The target was the PB1 domain of the CBS domain-containing protein CBSCBSPB1 from Arabidopsis thaliana.

Target sequence: ANTFSFKIEDKKHRKHRFISDTRSLTEVITAIIQRVGDDIDPDNFPQILYEDEDHDKVLLASDSDLQAAIEHAKSIGWKSLRLHLDDS

Starting nanobody (VHH) binder, numbered sequentially along the chain: EVKLVESGGGLVQPGGSLRLSCAASGFTFIIWRMGWYRQTPGKQRDLVADINLDGSTNYGDSVKGRFTISRDNTKNTVYLQMNSLKPEDTAVYYCAATYLIRPEPSYWGQGTQVTVSS

Predicted complex (target, then binder):
Amino acid sequence: ANTFSFKIEDKKHRKHRFISDTRSLTEVITAIIQRVGDDIDPDNFPQILYEDEDHDKVLLASDSDLQAAIEHAKSIGWKSLRLHLDDS
Amino acid sequence: EVKLVESGGGLVQPGGSLRLSCAASGFTFIIWRMGWYRQTPGKQRDLVADINLDGSTNYGDSVKGRFTISRDNTKNTVYLQMNSLKPEDTAVYYCAATYLIRPEPSYWGQGTQVTVSS
């Protein structure tokens, strides 16, 4: 399948789950903005990170990064990918 | 420091074609809905076409089927292909950028004149 599940927490600590295309970081970004875009300064857009099994936050900067992250998640049996925004 | 710079306007005969370009800089291009608006003297700016982050498009009724908006995220550029031009298309065309969840553009270009005349 060309879709995968994602989860992201807003600044009020509410969790948002969504499904998006596995090959398009742009579609993931669109979904993020639709759910938590009010928390984001569009003139200083944050880095997008995913949390791996070691609780490390790993950068998603390209379609390739997204595909690799999803393949890794599948390889360890995960059904969704936890996302973080890094405002720096 | 956000800059939107239009090009490609000019004088063309009815039935002709023009391709407008808008080069964008100073922001993270891929998170913005890019659009073209047009304005004639004494009127408000009207939406001609916009294109979302995912490539989905929206067109004004008077231009559907004749105009095509596209974007190149690797070049931070948005395009408007205008075919079958009519005198009614004469206007200043503006490039604009809108944050997806906002109703109005945050940034505008300086505009490029398109004149369709015999």

All structures and effects on binding described here were computed, and none was measured.

## Design 1: Ile30Met

Binder Ile30, in CDR1, only grazed target Ile29. The predicted affinity conferred by Ile30Met slightly exceeded that of the starting design, making this the running best. Methionine also just brushed Ile29, and binder Leu53 lost its packing against target Thr30, so the contacts did not explain the small gain.

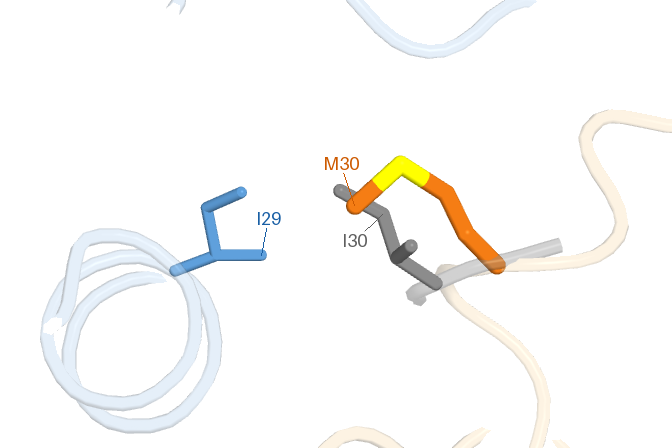
Ile30Met beside target Ile29, with the old side chain in gray, the new one in orange and the target residue in blue. The close-ups each come from a single predicted structure, whose polar contacts are dashed; the discussion ignores those that don't recur across predictions.

## Design 2: Leu53Tyr

Binder Leu53, in CDR2, lay in light contact with the target's helical residues Thr26, Ile29, Thr30 and Ile33. When Leu53Tyr was introduced, predicted binding weakened sharply. The binder could no longer be placed reliably on the target. A rigid aromatic ring may have been too large for the space beside the helix.

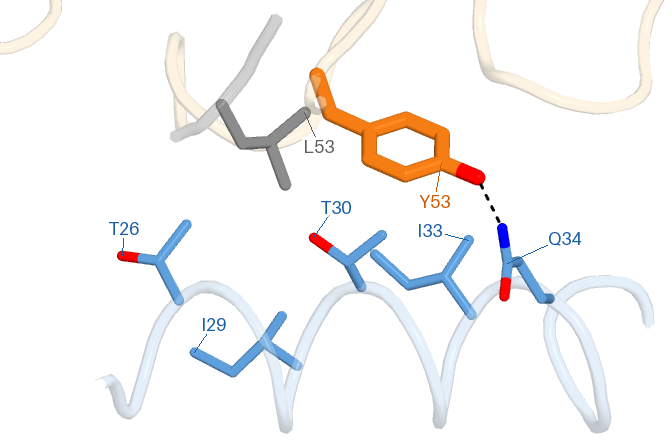
Leu53Tyr with target Thr26, Ile29, Thr30, Ile33 and Gln34.

## Design 3: Leu100Asn

In CDR3, binder Leu100 packed against target Thr30 and Ile33. Per the model, Leu100Asn probably lowered affinity relative to the running best. Asparagine only skimmed target Thr30, Ile33 and Gln34, although binder Ile101 picked up packing against Gln34. A polar amide was likely a poor substitute for leucine against the nonpolar side chain of target Ile33.

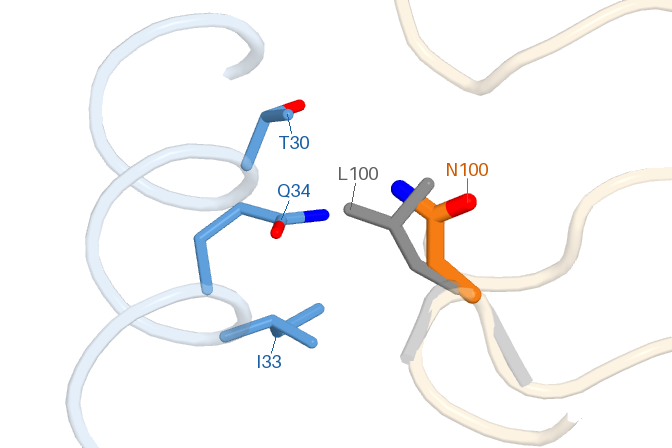
Leu100Asn with target Thr30, Ile33 and Gln34.

## Design 4: Leu53Ser

Leu53Ser put a small polar residue where the binder's leucine had brushed target Thr26, Ile29, Thr30 and Ile33. The modelled interaction lost a great deal of strength against the running best, and no dependable binding arrangement emerged. With both a larger and a smaller residue faring badly, leucine's size and nonpolar character seemed to matter more than its light contacts suggested.

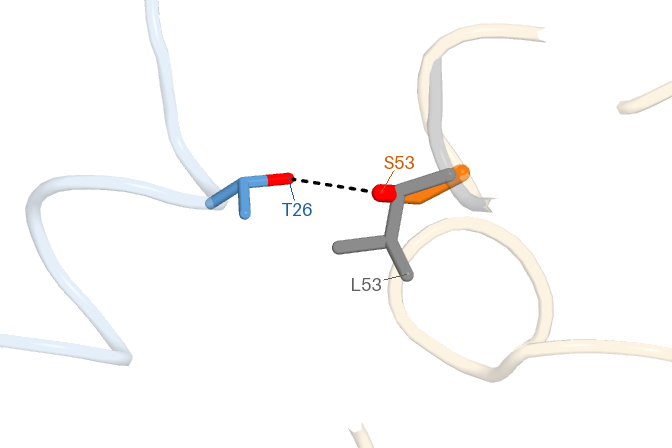
Leu53Ser near target Thr26, with the previous binder superimposed on the new pose.

## Design 5: Ile101Tyr

Next came Ile101Tyr, at a binder CDR3 position that rested against target Ile33, Gly37 and Asp38. It hurt predicted binding and was not kept.

Tyrosine found no lasting contact with the target. Binder Tyr99 also lost its packing against target Ile33, and binder Leu100 against target Thr30 and Ile33. In CDR1, Met30 gained packing against target Thr26 and Ile29, and Ile31 against target Ile33. The ring probably could not fit as close to the helix as isoleucine had, shifting contact from CDR3 toward CDR1.

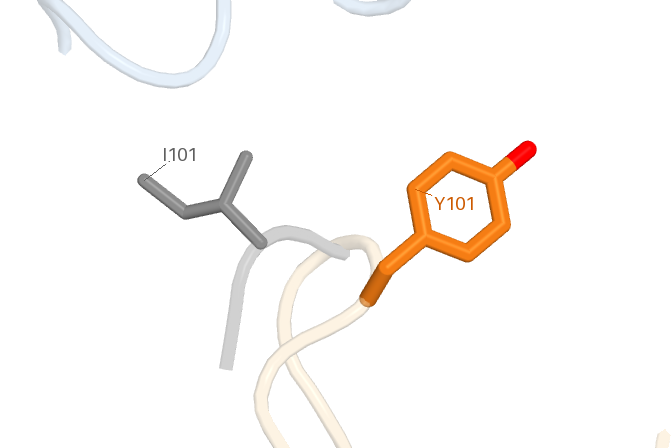
Ile101Tyr, with the previous binder superimposed on the new pose and no target residue near enough to be drawn.

## Design 6: Thr28Arg

Binder Thr28, in CDR1, made only glancing contact with Phe45 in a target loop. The computed affinity conferred by Thr28Arg exceeded that of the running best, and Thr28Arg+Ile30Met was carried forward. Arginine packed against Phe45 and formed a hydrogen bond to the backbone of target Pro46. Its long chain probably supplied both a surface for the aromatic ring and the reach to bring a donor to a backbone carbonyl.

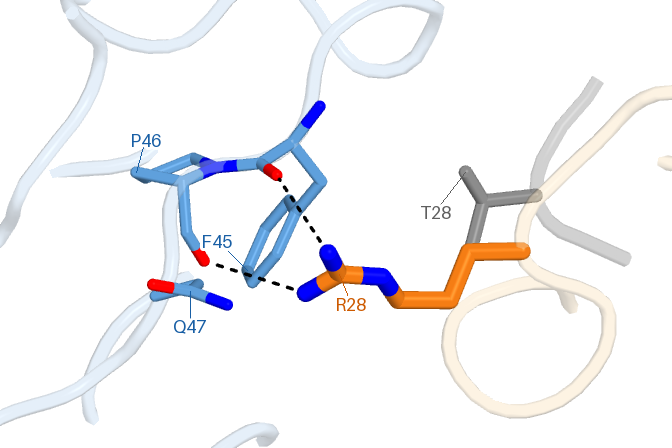
Thr28Arg with target Phe45, Pro46 and Gln47.

## Design 7: Ile31Met

Binder Ile31, also in CDR1, sat against target Pro42 and Phe45. According to the model, Ile31Met probably lowered affinity far below that of the running best. The resulting complex was too uncertain for contacts to be assigned. One reading was that this spot on the target loop suited a compact, branched side chain better than a long, flexible one.

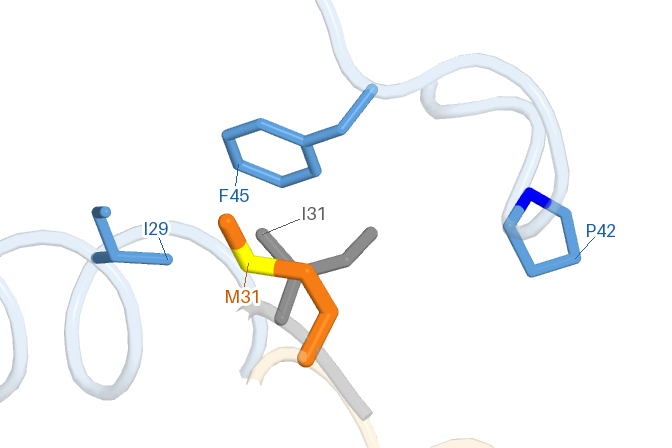
Ile31Met with target Ile29, Pro42 and Phe45.

## Design 8: Trp32Tyr

Trp32 in the binder's CDR1 packed against target Pro42. With Trp32Tyr introduced, binding was predicted to be much weaker than for the running best, and the binder had no well-defined position on the target. Proline rings pack well against aromatic faces, and tyrosine may have offered too small a face to replace tryptophan's.

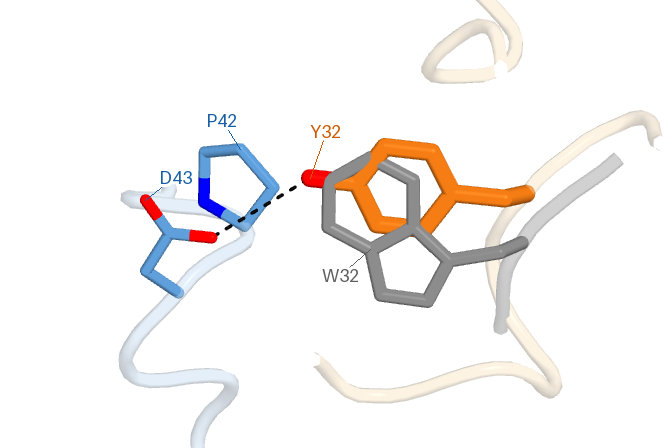
Trp32Tyr with target Pro42 and Asp43.

## Design 9: Arg102Leu

Binder Arg102 also touched target Pro42, in this case from CDR3. The predicted interaction of the Arg102Leu variant fell far short of the running best. No trustworthy pose remained to show why. Leucine may have lacked the reach to meet Pro42, or arginine's charged end may have helped hold CDR3 in shape.

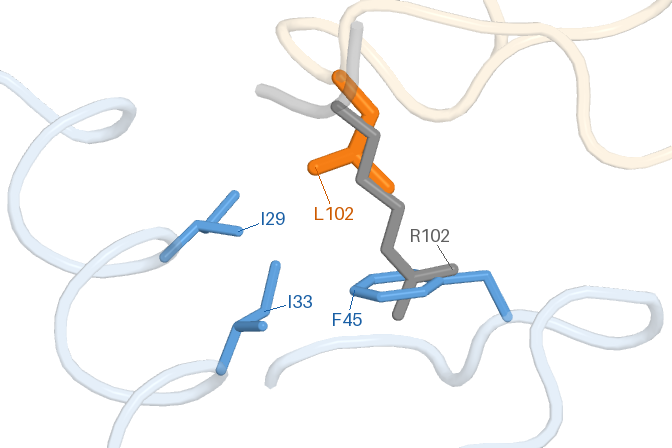
Arg102Leu with target Ile29, Ile33 and Phe45, the previous binder superimposed on the new pose.

## Design 10: Trp32Phe

Trp32Phe returned to the binder tryptophan that lay against target Pro42. It hurt predicted binding severely compared with the running best, again leaving the binder's placement uncertain. Phenylalanine has no hydroxyl, so that group alone was unlikely to explain the earlier tyrosine result. Both substitutions pointed to a need for tryptophan's two-ring indole.

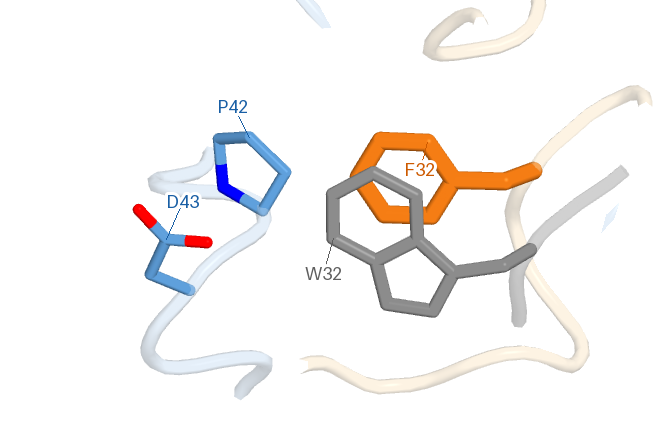
Trp32Phe with target Pro42 and Asp43.

## Design 11: Arg28Met

In the running best, binder Arg28 packed against target Phe45 and hydrogen-bonded to the backbone of target Pro46. Per the model, Arg28Met probably lowered affinity, so arginine stayed. Methionine preserved the Phe45 packing but lost the hydrogen bond, while binder Leu100 gained packing against target Gln34. This suggested that arginine's advantage over both threonine and methionine came at least partly from its bond to the backbone.

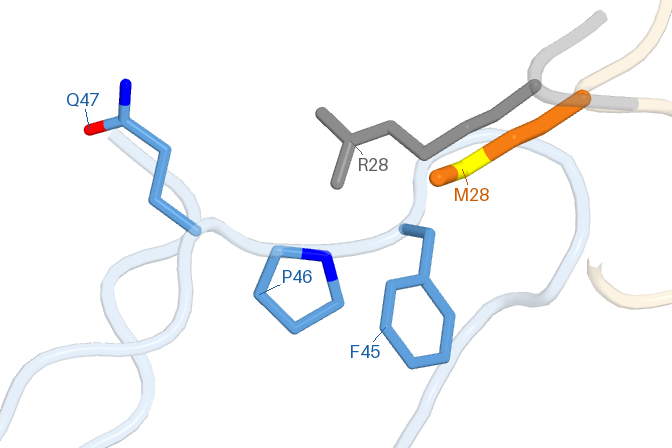
Arg28Met with target Phe45, Pro46 and Gln47.

## Design 12: Ile31Val

Ile31Val trimmed one carbon from the binder side chain that rested on target Pro42 and Phe45. The predicted affinity it conferred exceeded that of the running best, which became Thr28Arg+Ile30Met+Ile31Val. Valine kept the Phe45 contact and packed against target Ile29 in place of Pro42. Taken with the methionine result, this implied that a short, branched residue fitted best between the target's helix and loop.

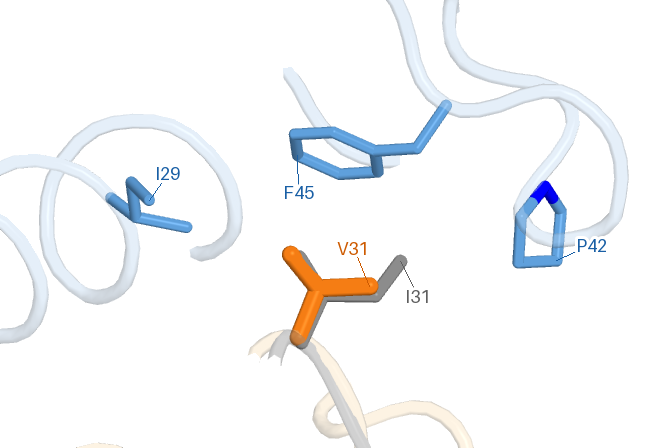
Ile31Val with target Ile29, Pro42 and Phe45.

## Design 13: Tyr107Asn

Binder Tyr107, in CDR3, formed a hydrogen bond with Asp43 in the target loop. Once Tyr107Asn was introduced, modelled binding weakened greatly against the running best.

Asparagine scarcely reached Asp43. Binder Val2 gained packing against that aspartate, and binder Arg28 gained packing and a backbone hydrogen bond with target Phe45, but these did not compensate. Although asparagine can donate hydrogen bonds, it was probably too short to put its donor where the tyrosine hydroxyl had been.

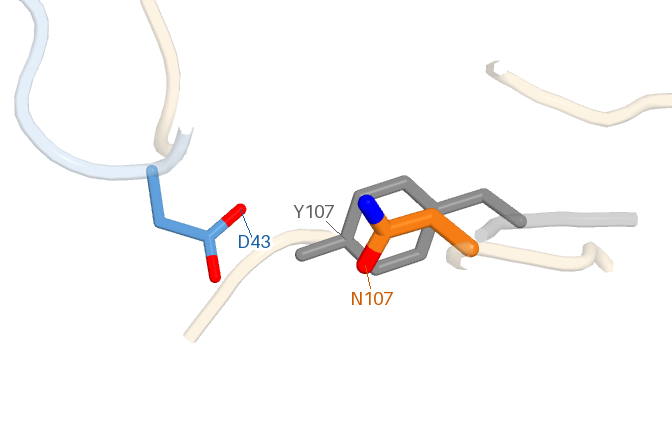
Tyr107Asn with target Asp43.

## Design 14: Leu100Ile

In the running best, binder Leu100 now packed against target Ile33 alone. The computed interaction of the Leu100Ile variant gained a little strength, and the substitution was kept. Isoleucine packed against both target Thr30 and Ile33. Unlike asparagine, it kept the position nonpolar, and branching nearer the backbone may have matched the helix surface slightly better.

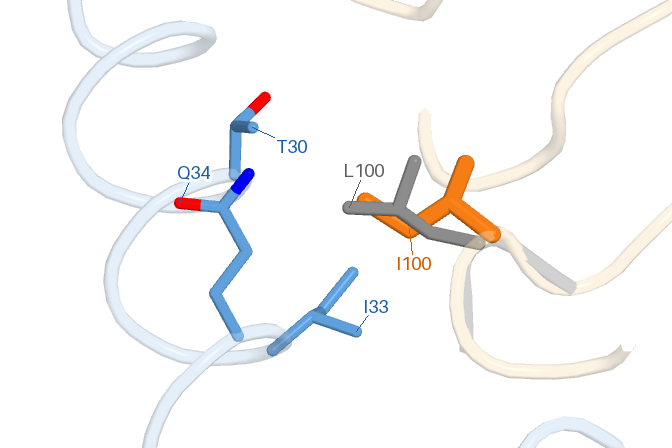
Leu100Ile with target Thr30, Ile33 and Gln34.

## The final design and the target's preferences

The best design overall was design 14, Thr28Arg+Ile30Met+Ile31Val+Leu100Ile. It was predicted to bind far better than the starting nanobody, and its interface was modelled with confidence.

Final sequence: EVKLVESGGGLVQPGGSLRLSCAASGFRFMVWRMGWYRQTPGKQRDLVADINLDGSTNYGDSVKGRFTISRDNTKNTVYLQMNSLKPEDTAVYYCAATYIIRPEPSYWGQGTQVTVSS

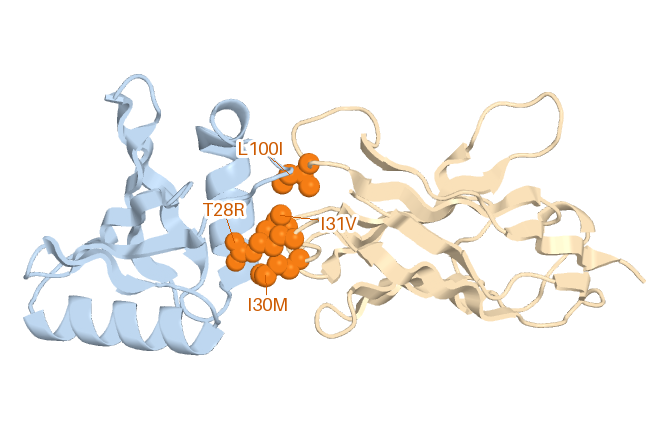
The whole final complex, with the target in pale blue, the binder in pale orange and the side chains that differ from the start as orange spheres.

Along the target helix, the predictions favored branched, nonpolar binder residues: Ile100 against target Thr30 and Ile33, and Ile101 against target Ile33, Gly37 and Asp38. They also favored keeping binder Leu53 and, slightly, methionine at binder position 30. The compact binder Val31 bridged helix and loop through target Ile29 and Phe45. Binder Tyr99, never varied, packed against target Ile33, Gly37 and Pro42 and hydrogen-bonded to the Gly37 backbone.

At the target loop, the predictions favored the broad ring of binder Trp32 and the long chain of binder Arg102 against Pro42. They also favored hydrogen-bond donors with reach: binder Arg28 for the target's Pro46 backbone and binder Tyr107 for target Asp43. Binder Asp54 lay near the like-charged target Glu27, a possible repulsion that went untested.

The binder changes to avoid, on these predictions, were tyrosine at 53 or 101, a single aromatic ring at 32, methionine at 28 or 31, leucine at 102, and short polar residues at 53, 100 or 107.